The target is an addiction module toxin of the RelE/StbE family from an unclassified Parcubacteria group organism.

Target sequence: MASVKWSEDALKDLGRIDFVIAERIAAKVTWLEENFADIVPEKLHRDLSGLYKLRVGDYRVEYSVRGDFIIIEAVGHRRDIYRS

Starting minibinder: QEEPLAELNARLQEAFSNFLRLFRRAMRMIGAAGGAPTPDEDDPDEAPEAAAERLSKRKRRAFRRARRFFRRFMRLLRRFLRAERELRRRRRR

Structure prediction before any mutation:
């Protein structure tokens, strides 16, 4: 059973994003937490730095998985994330 | 005088926790359409409030309550970020 934790950096990122989009991002992360155990592993894409990405429109949520925790590490517009 | 950053951070964390708890409950009342999305798939553009319109009045109230906590969280977070920038300016000089 996975539990989401938001890093301070990710929360600060969220505070810089438009309210409506920020709410959608938080909702998608909540969905991820509720459904993580049911997600087929090959649908989880991890970049070379060991971070997974969750898409919300033009935004990306970068997260890591550590034990029973999903750590939200960063949130940003895909134009601002050069590693997309 | 302004609230210390640590206390403001604690309040924003509390507001966010309340939002998450209530939003998780509201999301469980709304049936997920079409199964689990993948990390590479776009989220539907439908706003959570629009999806809640198909629910009973009681479930819609729960969802709106969660949204009120999210608004509170965002206000506190933006206050925190402003205060943090102000502190950095003072410490630079």
């Amino acid at each position: 059973m996975a539990s989401v934790k938001w890093s301070e950096d990710a929360l600060k990122d969220l505070g810089r994003i438009d309210f409506v989009i920020a709410e959608r991002i938080a909702a998608k992360v909540t969905w991820l937490e509720e459904n993580f155990a049911d997600i087929v592993p090959e649908k989880l894409h991890r970049d070379l730095s060991g971070l997974y990405k969750l898409r919300v429109g033009d935004y990306r949520v970068e997260y890591s998985v550590r034990g029973d925790f999903i750590i939200i590490e960063a949130v940003g517009h895909r134009r601002d994330i050069y590693r997309s | 005088q302004e609230e210390p950053l640590a206390e403001l951070n604690a309040r924003l964390q509390e507001a966010f926790s309340n939002f998450l708890r209530l939003f998780r409950r509201a999301m469980r009342m709304i049936g997920a359409a079409g199964g689990a999305p993948t990390p590479d798939e776009d989220d539907p553009d439908e706003a959570p409030e629009a999806a809640a319109e198909r629910l009973s009045k009681r479930k819609r109230r729960a969802f709106r309550r969660a949204r009120r906590f999210f608004r509170r969280f965002m206000r506190l977070l933006r206050r925190f970020l402003r205060a943090e920038r102000e502190l950095r300016r003072r410490r630079r000089r």

All structures and binding effects here are predictions from modelled interfaces, not measurements.

The first candidate changes the binder by Phe16Leu + Glu41Asp. Phe16 rests against target Trp6 and Leu11, while Glu41, in a loop, grazes target Lys28 and Arg55. Predicted affinity is about unchanged, so the starting design remains the running best. Leu16 makes no steady contact, but Asp41 forms a salt bridge with target Arg55, and the two effects may cancel.

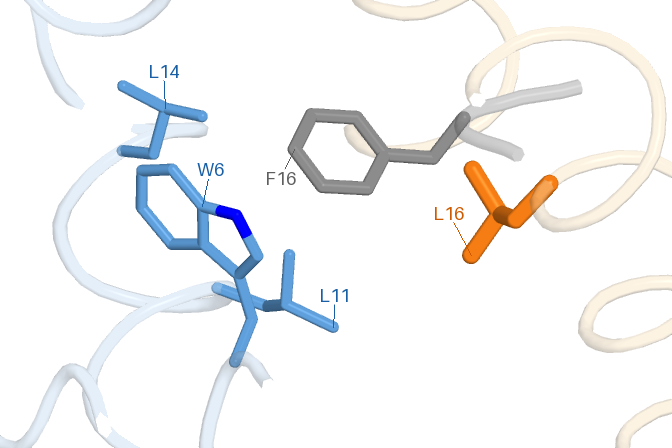
Phe16Leu, with the old side chain gray, the new one orange, and target Trp6, Leu11 and Leu14 blue. Here and below, any dashes link polar atoms that lie close in one sampled model; the description keeps to bonds found in a majority of the models.

Pro39Ala + Pro48Val + Phe70Leu comes next. Pro39 contacts target Leu44 and Arg55, Pro48 brushes target Ala27, and Phe70 in helix 3 covers target Phe19, Ala22, Glu23 and Ala26. The candidate is predicted to bind worse. It cannot be placed reliably on the target, so contacts cannot explain the result.

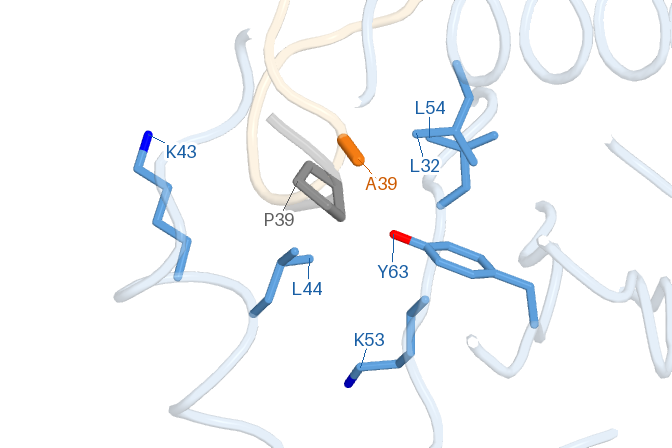
Pro39Ala, shown with target residues including Lys43, Leu44 and Leu54.

In Pro37Tyr + Phe80Leu, the loop proline lies against target Trp31, whereas Phe80 in helix 3 has no steady partner. The pair is computed to be roughly neutral and is not kept. Neither new residue holds a contact, suggesting that the proline's packing is dispensable.

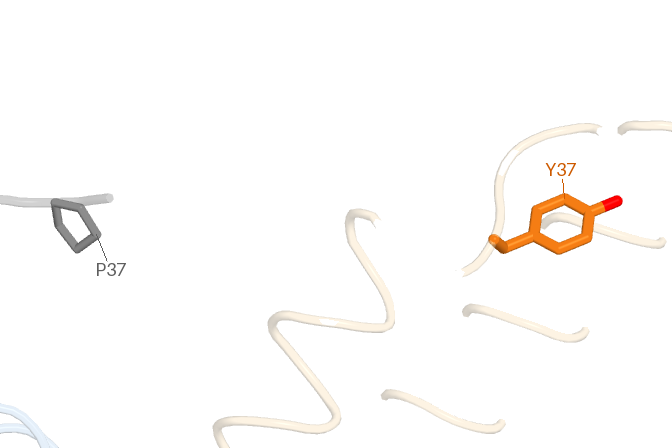
Pro37Tyr, with the old binder overlaid on the new pose and no target residue near enough to draw.

Asp43Glu + Met74Gln replaces a loop aspartate paired with target Lys28 and a helix 3 methionine touching target Phe19 and Ala22. Predicted affinity rises, and this becomes the running best. Glu43 pairs with target Arg24, while Gln74 hydrogen-bonds to the backbone of target Gly15 and Ile17. An amide can satisfy exposed backbone groups as methionine cannot, a plausible benefit, though either substitution could be responsible.

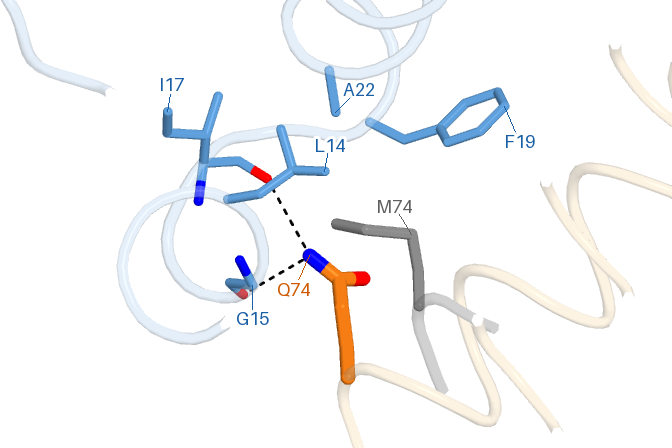
Met74Gln beside target Leu14, Gly15, Ile17, Phe19 and Ala22.

Leu20Met + Thr38Ile alters a helix 1 leucine that skims target Trp6 and a loop threonine with a backbone hydrogen bond to target Lys28. The result is a predicted gain, and both substitutions are carried forward. Met20 reaches target Ala26, and Ile38 lightly touches target Trp31. Added nonpolar contact may outweigh the disappearance of binder Glu43's salt bridge.

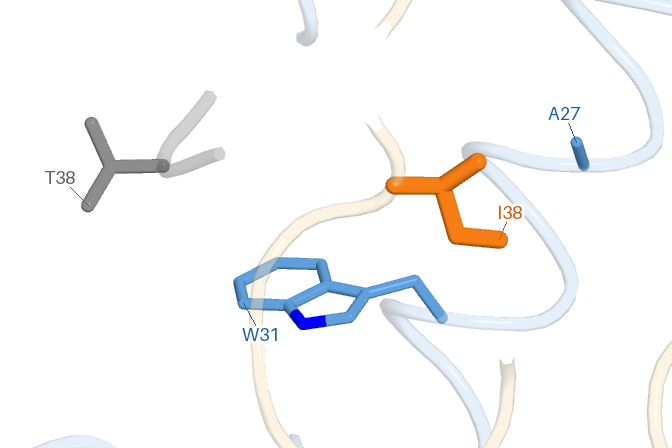
Thr38Ile near target Ala27 and Trp31, with the old binder overlaid on the new pose.

The next candidate is Ala36Tyr + Glu49Arg + Leu77Phe. Ala36 makes a backbone hydrogen bond to target Trp31, Glu49 grazes target Glu23, and Leu77 in helix 3 sits against target Lys12 and Gly15. The combination is computed to be unfavorable. Tyr36 meets target Ala27, Arg49 has no steady partner, and Phe77 adds target Arg16. Binder Leu81 loses target Lys12, so the larger ring may crowd this patch.

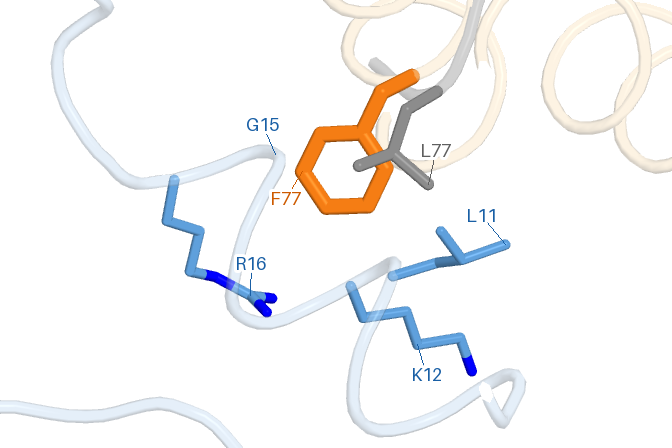
Leu77Phe with target Leu11, Lys12, Gly15 and Arg16.

In Ala33Thr + Phe63Arg + Gln74Asn, Ala33 and Phe63 only brush target Glu34 and Glu23, respectively, while Gln74 hydrogen-bonds to the backbone of target Gly15. Predicted affinity falls sharply. Thr33 and Arg63 make little or no contact, and Asn74 touches Gly15 without the hydrogen bond. Being one carbon shorter, asparagine probably cannot position its amide as well, although the other substitutions may contribute.

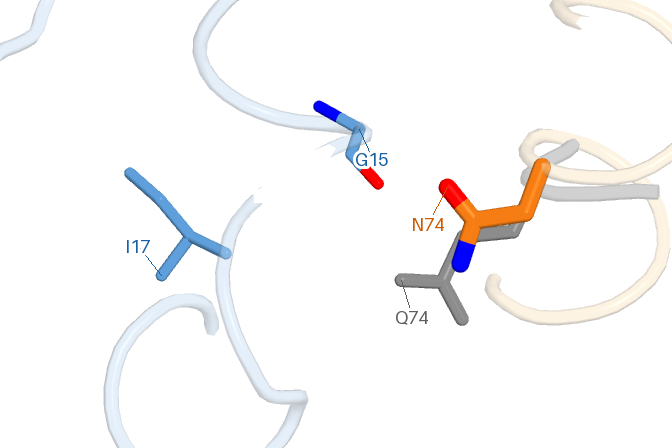
Gln74Asn beside target Gly15 and Ile17.

Phe23Tyr + Ala33Tyr modifies a helix 1 ring lying across target Glu23, Ala26 and Ala27, plus the loop alanine near target Glu34. Predicted affinity is lower. Tyr23 keeps those contacts and hydrogen-bonds to the backbone of target Glu23, while Tyr33 meets target Thr30 and Glu34. These added contacts do not explain the outcome.

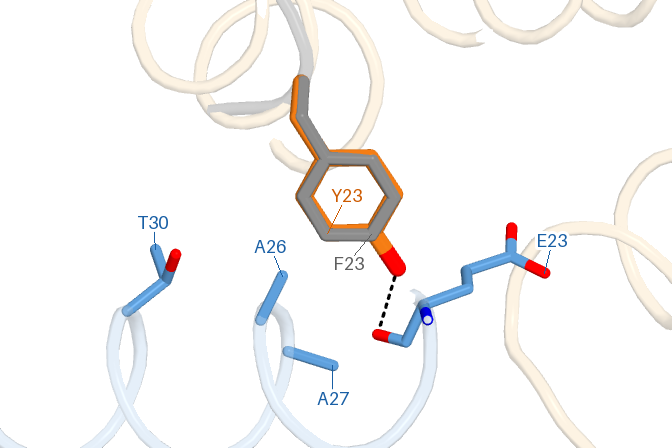
Phe23Tyr with target Glu23, Ala26, Ala27 and Thr30.

Asn9Leu + Phe23Met + Leu77Ala changes the same ring, a helix 1 asparagine with no steady partner, and the leucine on target Lys12 and Gly15. This candidate is predicted to bind better and becomes the running best. Leu9 meets target Glu8, Met23 lies on target Ala27 and Thr30, and Ala77 just grazes Gly15. Binder Leu12, Phe16 and Met27 gain contacts with target Leu11, Ala26 and Trp31, respectively. Less bulk at 23 and 77 may let helix 1 settle more fully, but no substitution is tested alone.

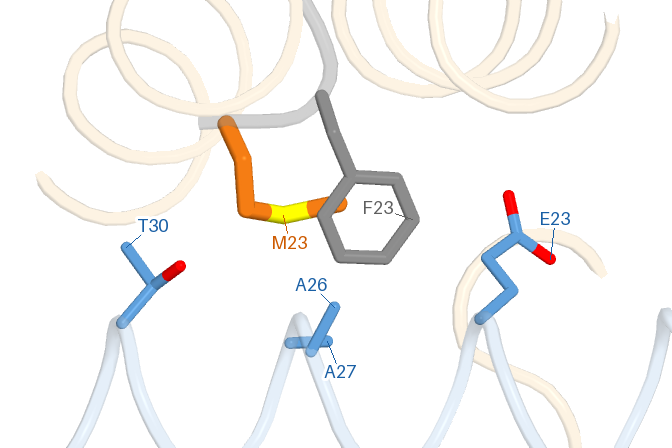
Phe23Met with target Glu23, Ala26, Ala27 and Thr30.

In Pro39Ala + Ala47Pro + Pro48Val, the first two residues currently lack steady contacts, and Pro48 in helix 2 skims target Glu23 and Ala27. Predicted affinity hardly moves, and the running best stands. Ala39 and Val48 touch the target only lightly, and Pro47 has no steady partner. Their tolerance points to Phe70Leu as the cause of the second candidate's predicted loss, though Pro39 was more engaged in that earlier setting.

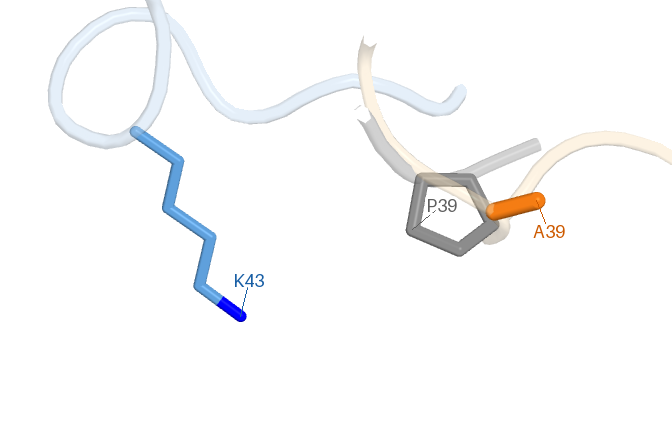
Pro39Ala near target Lys43.

Phe19Met + Arg24Met + Phe80Trp involves both long helices. Binder Phe19 touches target Ala26, binder Arg24 lies along target Thr30 and Glu34 and pairs with Glu33, and Phe80 now contacts target Lys12. The predicted loss is large. The binder shifts, Met19 disengages, and Met24 keeps only Thr30, although Trp80 adds target Glu8. Losing both the salt bridge and helix 1 packing is a likely cause.

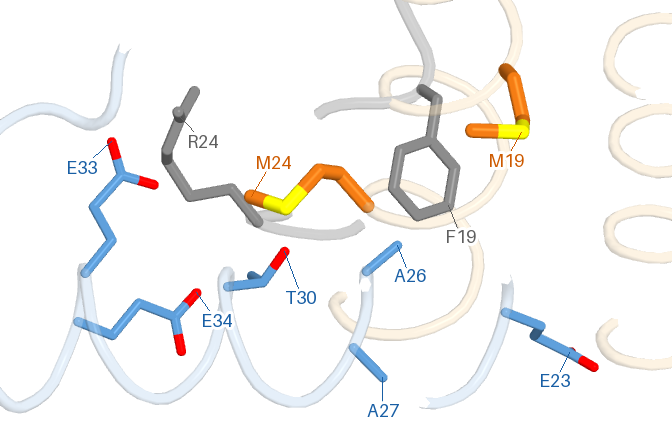
Arg24Met and Phe19Met with target residues including Ala26, Thr30, Glu33 and Glu34.

Ile38Phe + Arg67His + Arg71Ile replaces the isoleucine now resting on target Trp31 and two helix 3 arginines against target Phe19, of which Arg67 also pairs with target Glu23. Predicted affinity falls. Phe38 scarcely reaches Trp31, His67 keeps the packing without the salt bridge, and Ile71 loses steady contact. Arginine's length and charge probably suit this aromatic and acidic patch.

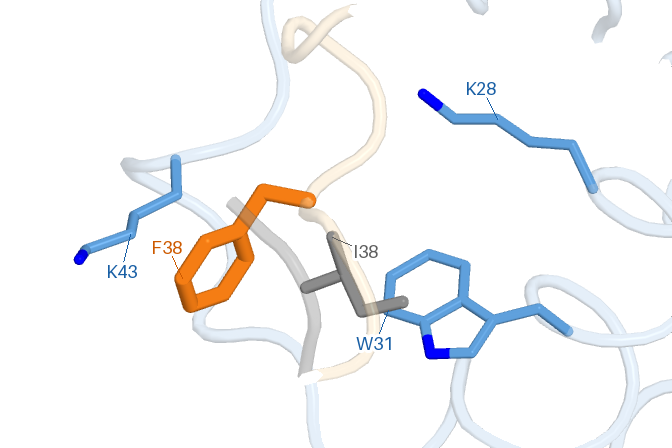
Ile38Phe with target Lys28, Trp31 and Lys43.

Glu46Asp + Phe80Leu shortens a loop glutamate grazing target Arg24 and removes the ring on target Lys12. The pair is computed to be unfavorable. Asp46 disengages, and Leu80 retains Lys12, but the binder shifts and helix 1 loses contacts with target Thr30 and Trp31. Phe80Leu appeared tolerated when that position had no partner, so the ring may matter only once engaged.

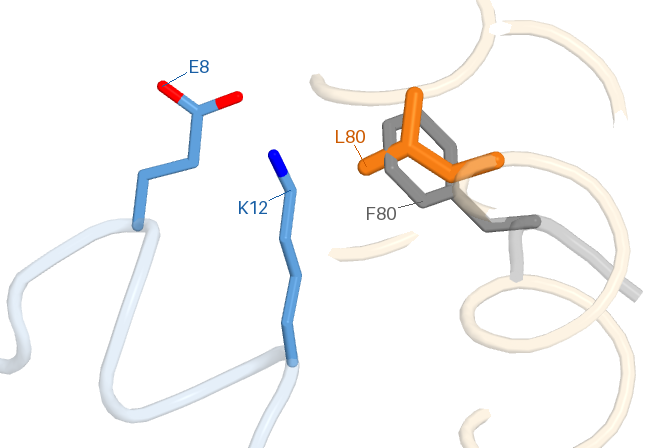
Phe80Leu beside target Glu8 and Lys12.

In Gln13Tyr + Ala47Met, the helix 1 glutamine brushes target Leu11, and the loop alanine has no steady contact. The candidate is predicted to bind worse. Met47 finds no partner, while Tyr13 settles on Leu11 as binder Leu12 loses it. The tyrosine may simply displace a useful neighbor.

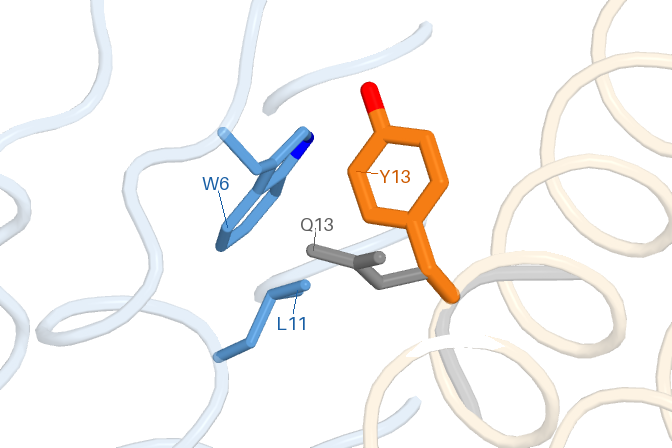
Gln13Tyr near target Trp6 and Leu11.

Ala32Glu + Asp42Tyr + Phe80Leu changes a loop alanine skimming target Asn35, an unengaged loop aspartate, and again the ring on target Lys12. Predicted affinity is lower. Glu32 and Tyr42 make little or no contact, and Leu80 keeps Lys12. The binder again shifts and loses helix 1 contacts with target Thr30 and Trp31, which casts suspicion on the shared Phe80Leu.

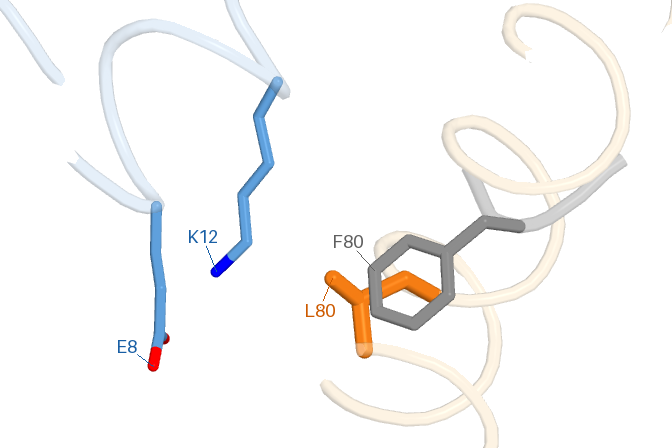
Phe80Leu with target Glu8 and Lys12.

Arg24Met + Ala33Ser + Glu46Val replaces the arginine paired with target Glu33 and two loop residues, Ala33 brushing target Glu34 and Asn35, and Glu46 brushing target Arg24. The outcome is a predicted loss. The binder shifts, neither loop residue holds a contact, and Met24 touches only target Thr30. Both candidates carrying Arg24Met lose the salt bridge, suggesting that positive charge here helps anchor helix 1.

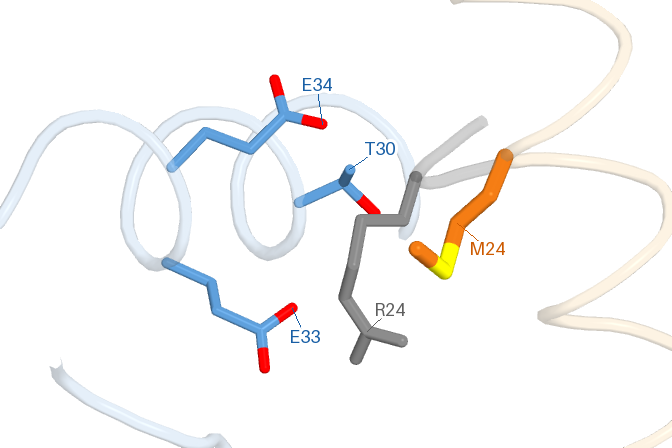
Arg24Met with target Thr30, Glu33 and Glu34.

The best design overall is the ninth candidate, which carries Asn9Leu + Leu20Met + Phe23Met + Thr38Ile + Asp43Glu + Met74Gln + Leu77Ala. It is predicted to bind far better than the start, and its interface is modelled with confidence.

Final sequence: QEEPLAELLARLQEAFSNFMRLMRRAMRMIGAAGGAPIPDEDEPDEAPEAAAERLSKRKRRAFRRARRFFRRFQRLARRFLRAERELRRRRRR

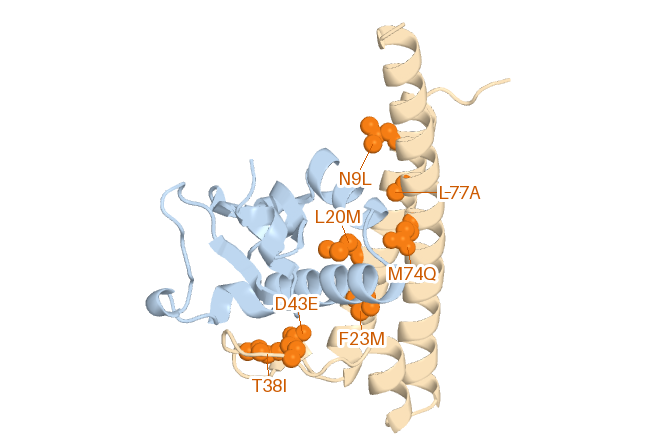
The final complex, with the target pale blue, the binder pale orange, and side chains that differ from the start as orange spheres.

The predictions favor a binder that lays two helices over the target's nonpolar surface. On helix 1, Leu12, Phe16, Phe19, Met20, Met23 and Met27 together cover target Val4, Trp6, Leu11, Leu14, Ala26, Ala27, Thr30 and Trp31. On helix 3, aromatic Phe70 and Phe73 cover target Phe19, Ala22, Leu11 and Leu14, while Phe80 and Leu81 meet target Lys12. Flexible methionine appears to suit position 23, and a small residue position 77.

Around this core, the predictions favor long polar side chains. Binder Gln74 and Arg78 hydrogen-bond to the target backbone between Leu14 and Ile17. Binder Arg24, Arg28 and Arg67 pair with target Glu33, Glu34 and Glu23, respectively, and binder Glu84 pairs with target Lys12.

Because substitutions came in groups, individual preferences remain inferences. The predictions argue against shortening Gln74, removing the arginines at 24, 67 and 71, placing tyrosine at 13 or 23 or phenylalanine at 77, and replacing Phe70 or an engaged Phe80. Extra contacts from a bulkier side chain do not by themselves raise predicted affinity.